# Recognition of Sporosarcina ComK by a helical minibinder

An arginine sits midway along a helix of the competence protein ComK from Sporosarcina, placing a positive charge among aromatic and aliphatic side chains. This helix and its neighboring segments form the site for a 66-residue minibinder. Every structure and binding outcome described here is computed rather than measured.

Target sequence: MTKKGELPINNELTTRYIITEKTFVLAPENAGNKIFTRVIEREKTLIVPKKPLHIVSRSCAEYGSDYETTLKASKVLFGNNRQKSPILLANSYGLPYIFLPTLSPQSDQNVWIAYHAIDLFSTDGLGTSVYFDNGQKFKTEISAPTLYRQFALARMIEKDFLKKREMANRSFFFFPANERPNNFPSL

Starting binder: MTKEEIIEKIIKLNEKMNEYVGAFDDPEEFRKYLENFDLEELEEILEDFIKMSDKVEKEFKKRKKK

Co-folded model of the target and the binder:
């Protein structure tokens, strides 16, 4: 439930959702015996009749990859222990979409949070208030120390992406213009 | 600092954060990844890890004290 001072919840039901730069949170929402996703965007909230991980998976595919490949790239940082690794989901117009999980991605209680949108984490009881760059707040049961650790890992993924983008730009100078990639590469 | 010294310090900061939150990872896989960065990039990563480790510690103490 959104508190006062946050953008209003718009409970539009949509059957298909692809993550964009406006996406802040993918949170599980119980709907009887099913789990849907409450998608919090910069200016609105949606309900999607799919689990959060399904939306992540679908978005990876839409951007030309797949979830397993995306996860494998994150596992280079943290090993095979299937940690709560942040992922570089895709790019949009040269900006990386990095999402961090609060729990195991396989957990029905996991929440995905957009790295780029986070301003800070603040302890709030046993959990955390997540503050976004537009003043919105999202409360989670995960501790602020845990979220800051996740944030550090997401920062590593961002640096890796920026390094790869810089290397791709150098390669661009050595290709004829008509053969250069037209899309921002994930590499 | 040498590249190897910076990498070792980053690994120790990562382990410190893991201890605060009860996380586990494989430091040798992390080391392999870090070896792909040059010295300047590693210095930036170290600075980031110092800042985040401080925030983890601060929030942990705040939570424990309250």
């Amino acid at each position: 439930m959104t508190k006062k001072g946050e953008l209003p919840i718009n409970n539009e039901l949509t059957t298909r959702y692809i993550i964009t730069e406006k996406t802040f949170v993918l949170a599980p929402e119980n709907a009887g015996n099913k789990i849907f996703t409450r998608v919090i965007e910069r200016e609105k909230t949606l309900i999607v009749p799919k689990k959060p991980l399904h939306i992540v998976s679908r978005s990876c595919a839409e951007y030309g990859s797949d979830y397993e490949t995306t996860l494998k790239a994150s596992k280079v940082l943290f090993g095979n222990n299937r940690q709560k690794s942040p992922i570089l989901l895709a790019n949009s117009y040269g900006l990386p979409y990095i999402f961090l999980p609060t729990l195991s991605p396989q957990s029905d209680q996991n929440v995905w949070i957009a790295y780029h949108a986070i301003d800070l984490f603040s302890t709030d009881g046993l959990g955390t208030s997540v503050y976004f760059d537009n003043g919105q707040k999202f409360k989670t049961e995960i501790s602020a120390p845990t979220l800051y650790r996740q944030f550090a890992l997401a920062r590593m993924i961002e640096k890796d992406f920026l390094k790869k983008r810089e290397m791709a730009n150098r390669s661009f100078f050595f290709f004829p213009a008509n053969e250069r990639p037209n899309n921002f590469p994930s590499l | 600092m040498t590249k190897e010294e910076i990498i070792e310090k980053i690994i120790k900061l990562n382990e410190k954060m893991n201890e605060y939150v009860g996380a586990f990872d494989d430091p040798e896989e992390f080391r392999k990844y870090l070896e792909n960065f040059d010295l300047e990039e590693l210095e930036e990563i170290l600075e980031d890890f110092i800042k985040m480790s401080d925030k983890v510690e601060k929030e942990f103490k705040k939570r424990k004290k309250k």

The arginine is R149. At the outset, the binder's first helix and the following loop gather around it, the second helix meets target M156 and D160, and the third runs from target K163 to T123 and L126. All replacements are in the binder. Each design is made from, and compared with, the working design, the best one up to that point.

Design 1. D25E, N36Q and V56A are combined as D25->E + N36->Q + V56->A, and predicted binding is improved. The longer acid at loop position 25 keeps the salt bridge to target R149, while Q36 only grazes the target, as N36 did. In the third helix, A56 retains target P145 but gives up Y148 and R149. Binder Y20, F30 and F37 gain contacts as V21 and A23 lose some. No single replacement can be credited, and all three enter the working design.

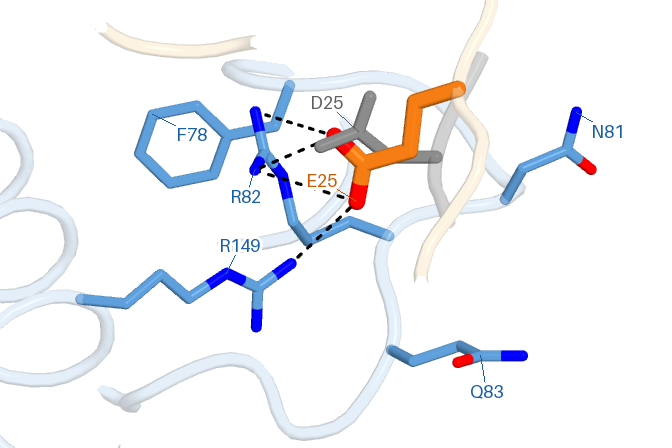
D25->E near target R82 and R149, with the old side chain in gray, the new one in orange and target residues in blue. Only one of the repeated predictions is pictured each time, with dashes for its possible hydrogen bonds; the text follows the consensus of the predictions, so the two can differ.

Design 2. With E41->R + D48->E, the predicted effect is strongly negative. In the third helix, E41 had paired with target K163, and D48 with R155 and K159. Arginine brings a like charge toward the lysine, and the longer E48 may fit its partners less well. The variant cannot be placed reliably on the target, so both explanations are conjecture. It is dropped.

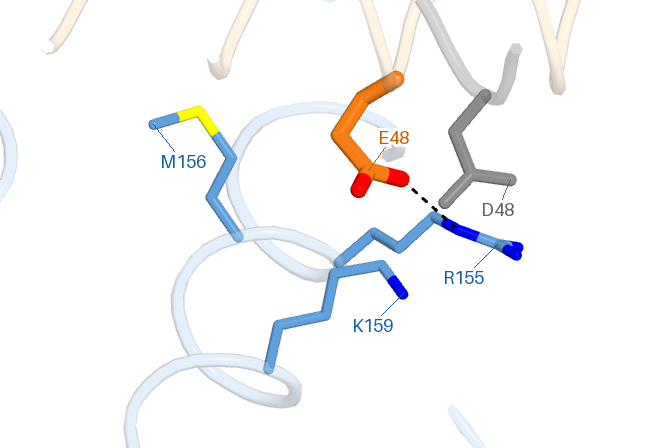
D48->E with target R155, M156 and K159.

Design 3. E29->D + E59->K + R63->H scores far below the working design, and yields no trustworthy binding geometry. Binder E29 had touched target G79, E59 had hydrogen-bonded to T123 and its backbone, and R63 had bonded to the backbone of L126. Lysine cannot accept hydrogen bonds as glutamate does, which makes position 59 a plausible cause, though it is not tested alone. None is kept.

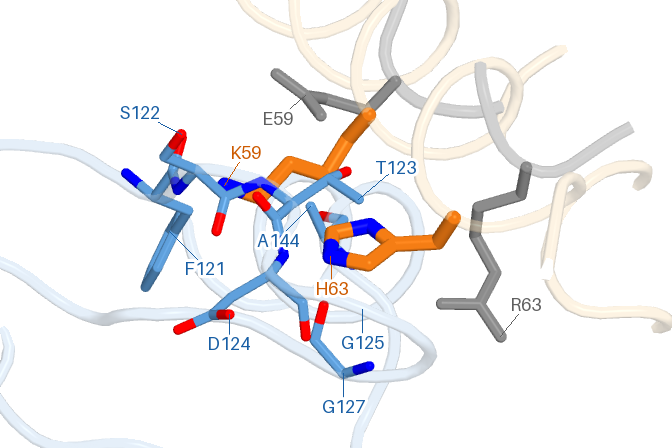
E59->K + R63->H, overlaid on the earlier design's pose, near target T123 and G125.

Design 4. The calculation strongly disfavors E25->K + I45->L + R63->H, again without a dependable model of the complex. Lysine reverses the charge that paired with target R149, leucine reshapes a side chain resting on M156 and K159, and histidine may be too short to reach the L126 backbone. H63 is shared with design 3, but both contain a charge reversal too, so its role is unresolved. The working design stands.

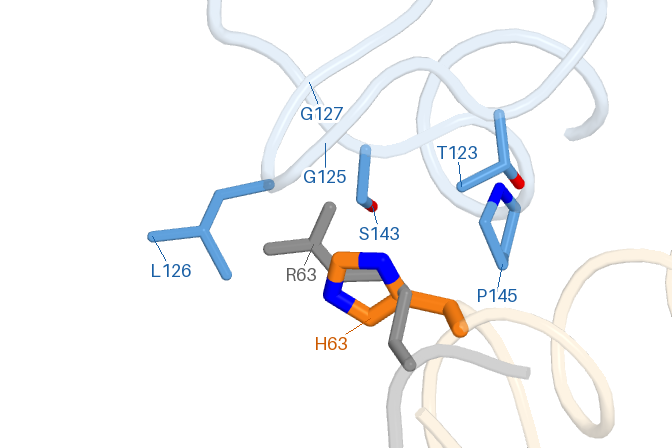
R63->H beside target L126, S143 and P145.

Design 5. N18->D brings a large predicted gain. The asparagine, in the first helix, offered a hydrogen bond to target R149. Aspartate is nearly the same shape but charged, and forms salt bridges with both R149 and R82. Since nothing else is replaced, the gain belongs to this position and probably reflects an acid placed between two arginines. D18 is carried forward.

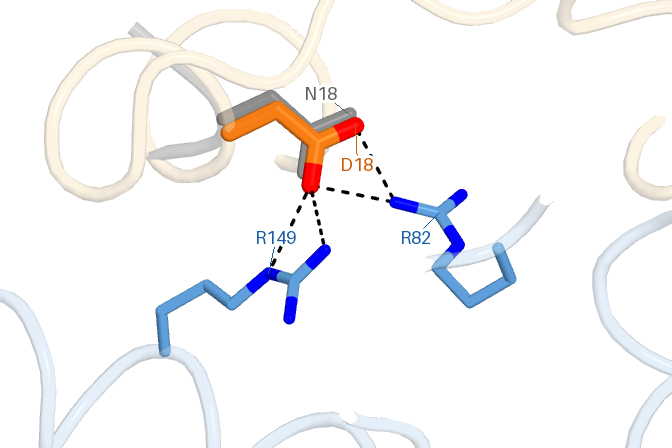
N18->D with target R82 and R149.

Design 6. M52->I is favored by the calculation. Both side chains reach from the third helix to target Y148, F151 and A152, and binder A56 now touches Y148 as well. The contacts change too little to explain the result fully, but the stiffer, branched isoleucine may sit more snugly on this nonpolar patch. I52 joins the working design.

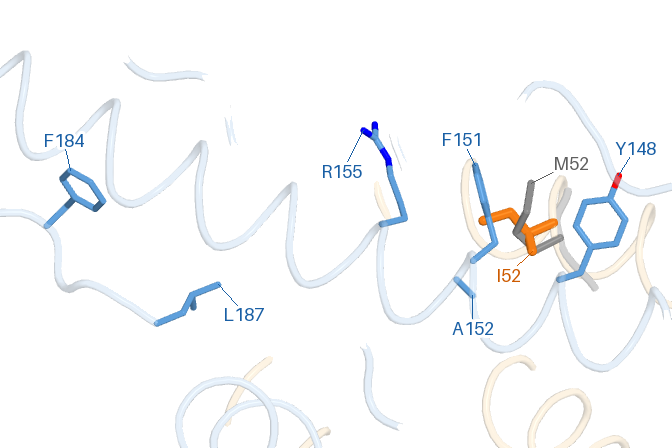
M52->I against target Y148, F151 and A152.

Design 7. For E25->I, predicted binding is sharply reduced. In the current working design, E25 has left target R149 and instead lies along R82, hydrogen-bonding to the backbone of Q83. Isoleucine makes neither contact and leans on F78. A nonpolar side chain seems poorly suited to this polar target loop, and E25 stays.

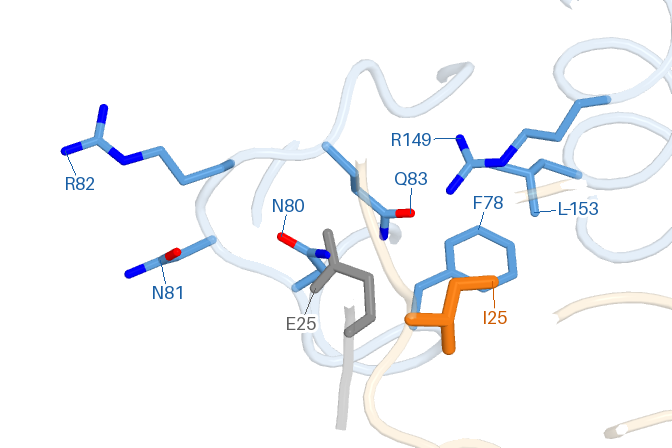
E25->I near target F78, R82 and Q83.

Design 8. E25->Q leaves predicted binding essentially unchanged. Glutamine stays against target R82 without the bond to Q83, while binder E29 gains hydrogen bonds to the backbones of G79 and N80. Taken with design 7, this suggests that polarity and shape matter more here than the charge or that particular bond, although E29 may be compensating. The working design keeps E25.

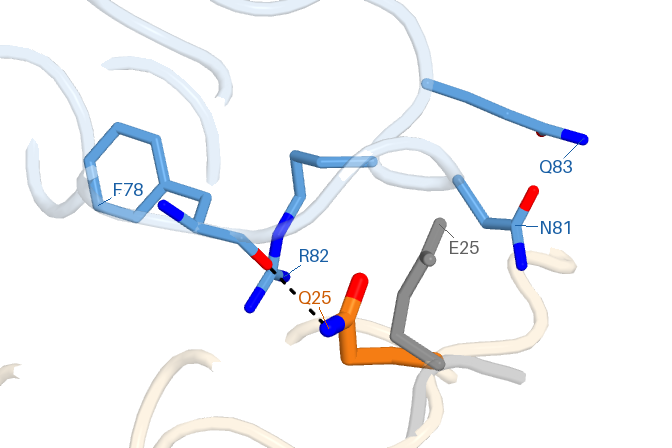
E25->Q near target N81, R82 and Q83.

Design 9. The pair A23->E + R63->L scores above the working design. Alanine in the binder's loop had only brushed target R149. Glutamate forms a salt bridge with it, bonds to the Q83 backbone and lies against R82 and K84, while neighboring E25 gains N81. In the third helix, leucine trades arginine's hydrogen bond to the L126 backbone for nonpolar contact with T123 and L126, still touching P145. Either replacement could supply the gain, and both are adopted.

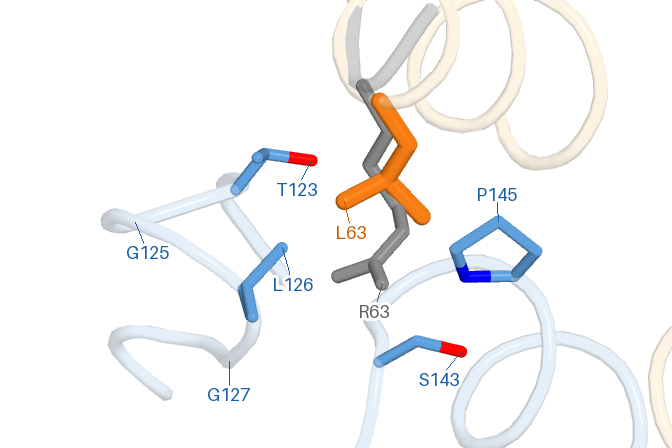
R63->L among target T123, L126 and P145.

Design 10. E25->I + K55->L gives a predicted loss. E25 by now hydrogen-bonds to the side chain and backbone of target N81, and isoleucine exchanges these bonds for contact with F78 and R82. L55 touches target Y148 just as lysine did, and binder F30 loses M156. Design 7 makes I25 the likelier cause, leaving the effect of L55 unknown. Neither is retained.

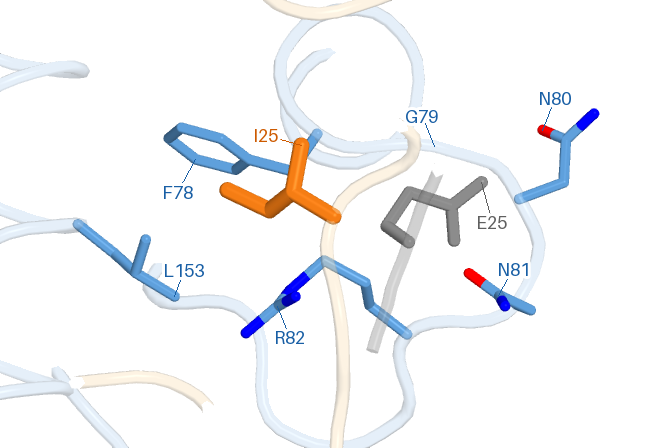
E25->I near target F78, N81 and R82.

Design 11. The predicted effect of Y20->W + E23->V + Y33->V is negative. W20 fails to hold the tyrosine's contact with target P145, and V23 loses the salt bridge to R149 and the bond to Q83. In the second helix, V33 touches target L77 but no longer covers M156 or hydrogen-bonds to D160. Each replacement removes an interaction, so the cost cannot be apportioned. All are discarded.

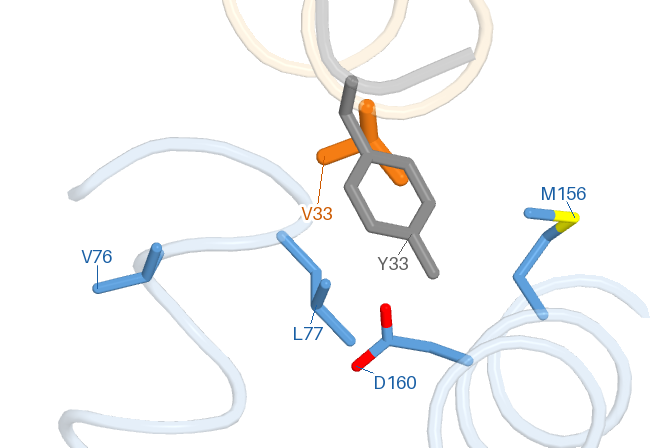
Y33->V with target L77, M156 and D160.

Design 12. E41->M is disfavored by the calculation. Glutamate forms a salt bridge with target K163, although it also lies near the like-charged E166. Methionine removes both interactions and rests along K159 and K163. The ion pair appears to be worth more than the new packing and the relief of repulsion together, so E41 remains.

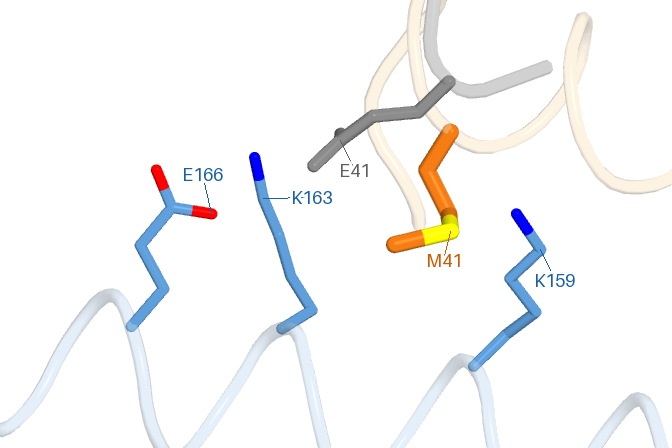
E41->M beside target K159, K163 and E166.

Design 13. With V21->A + F60->Y, the predicted effect is about neutral. The smaller A21 still reaches target T146 and R149, and Y60 meets P145 as phenylalanine did, with no new hydrogen bond. Binder E23 gains a salt bridge to R82, while M17 loses R149. The replacements seem tolerated, at least together, but are not carried forward.

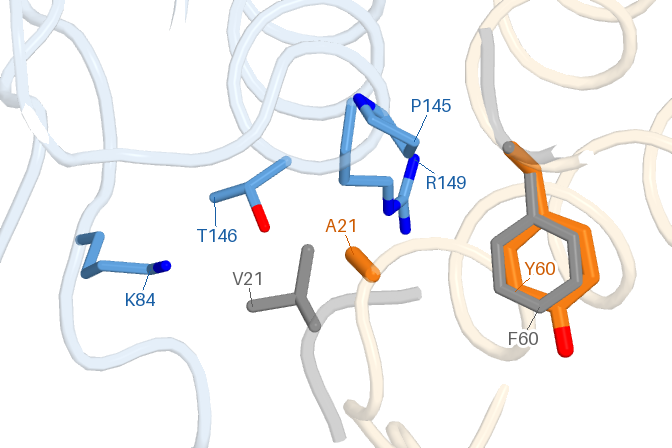
V21->A + F60->Y near target P145, T146 and R149.

Design 14. A large predicted loss follows D18->W + F37->E + E59->T, and the binder's position becomes uncertain. Tryptophan cannot reproduce the salt bridges of D18 to target R82 and R149. Glutamate replaces a loop aromatic that lay against K163, and threonine is probably too short to maintain the side-chain bonds of E59 to T123. Design 5 points to D18 as a contributor, without clearing the others. The variant is set aside.

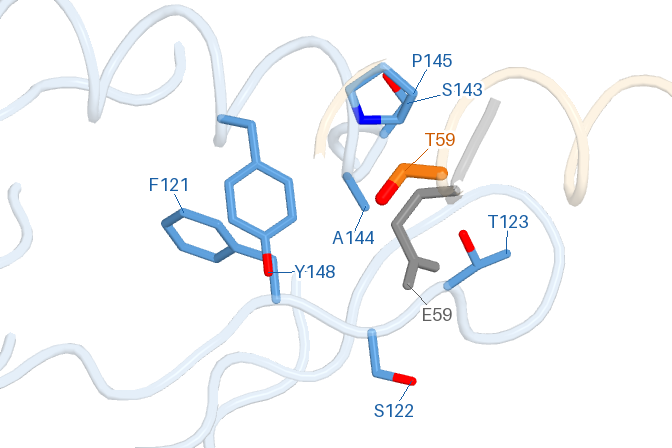
E59->T, overlaid on the earlier design's pose, near target S122, T123 and Y148.

Design 15. V21->W + F49->W scores well below the working design, by a wide margin. Both tryptophans keep the old contacts and add to them: W21 reaches target K84 as well as T146 and R149, and W49 reaches A152 as well as M156. Binder E59 loses S122. These contacts do not account for so large a drop, though the bulky rings may crowd the interface or the binder's core. Neither is kept.

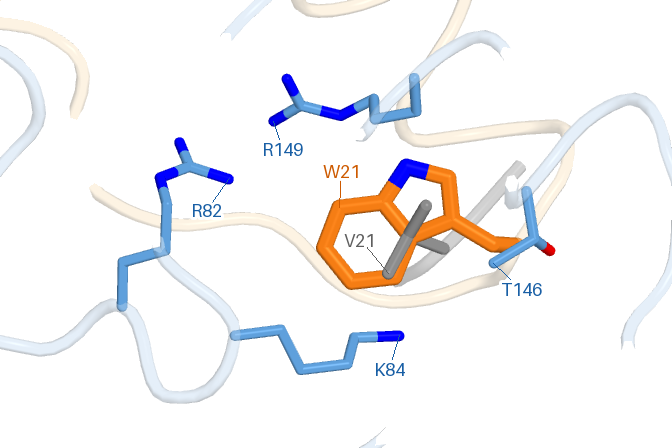
V21->W among target K84, T146 and R149.

Design 16. M17->W reduces predicted binding. Like methionine, the tryptophan in the first helix touches target R149 and A152, and it adds Y148 and a hydrogen bond to the P145 backbone. However, binder D18 loses its salt bridge to R82, which E25 takes up, and V21 loses R149. The ring may disturb a favorable arrangement around the arginines by more than its own contacts repay. M17 stays.

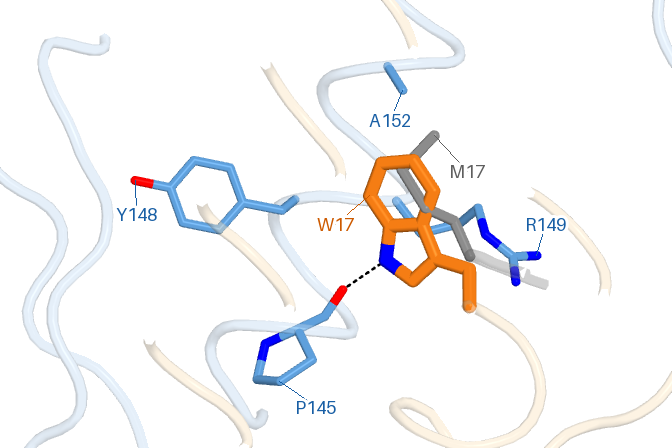
M17->W with target P145, Y148, R149 and A152.

Design 17. F30->M scores about level with the working design. In the second helix, methionine leaves target M156 for F78, and binder L34 takes up contact with M156. Binder V21 and E23 also gain contacts with K84. One nonpolar arrangement apparently substitutes for another, and F30 is retained.

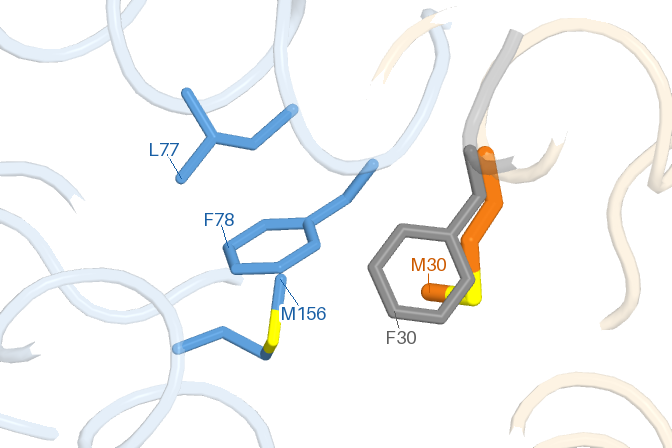
F30->M near target L77, F78 and M156.

The best design overall is design 9, whose predicted binding is far above that of the starting binder and whose interface is modelled with confidence. It carries N18->D + A23->E + D25->E + N36->Q + M52->I + V56->A + R63->L.

Final binder: MTKEEIIEKIIKLNEKMDEYVGEFEDPEEFRKYLEQFDLEELEEILEDFIKISDKAEKEFKKLKKK

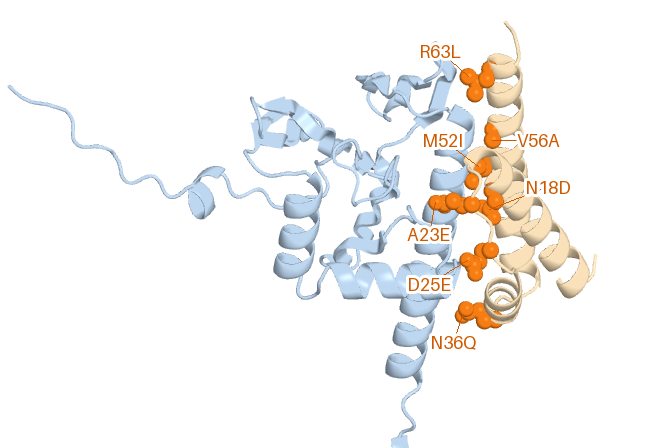
The final complex, with the target in pale blue, the binder in pale orange and side chains that differ from the start as orange spheres.

The predictions favor a binder that meets this target's basic residues with acids. The clearest case is aspartate at binder position 18, bridging target R82 and R149. Glutamate at 41 is favored opposite K163, and position 25 suits a polar side chain, glutamate or glutamine, against the target's loop. Binder E23, E44 and D48 pair with target R149, K159 and R155, and E59 hydrogen-bonds to T123, although none of these is tested alone.

Between the charges, the models favor nonpolar side chains of fitting size. Isoleucine is preferred to methionine at binder position 52, over target Y148, F151 and A152. Binder Y33, I45 and F49 cover target M156, position 30 accepts phenylalanine or methionine, and F60 and L63 lie against P145. The calculations argue against isoleucine at 25, methionine at 41, tryptophan at 17 and paired tryptophans at 21 and 49, even where these add contacts. Every design that turns an interface acid into a base also shows a large predicted loss, though always in company with other replacements.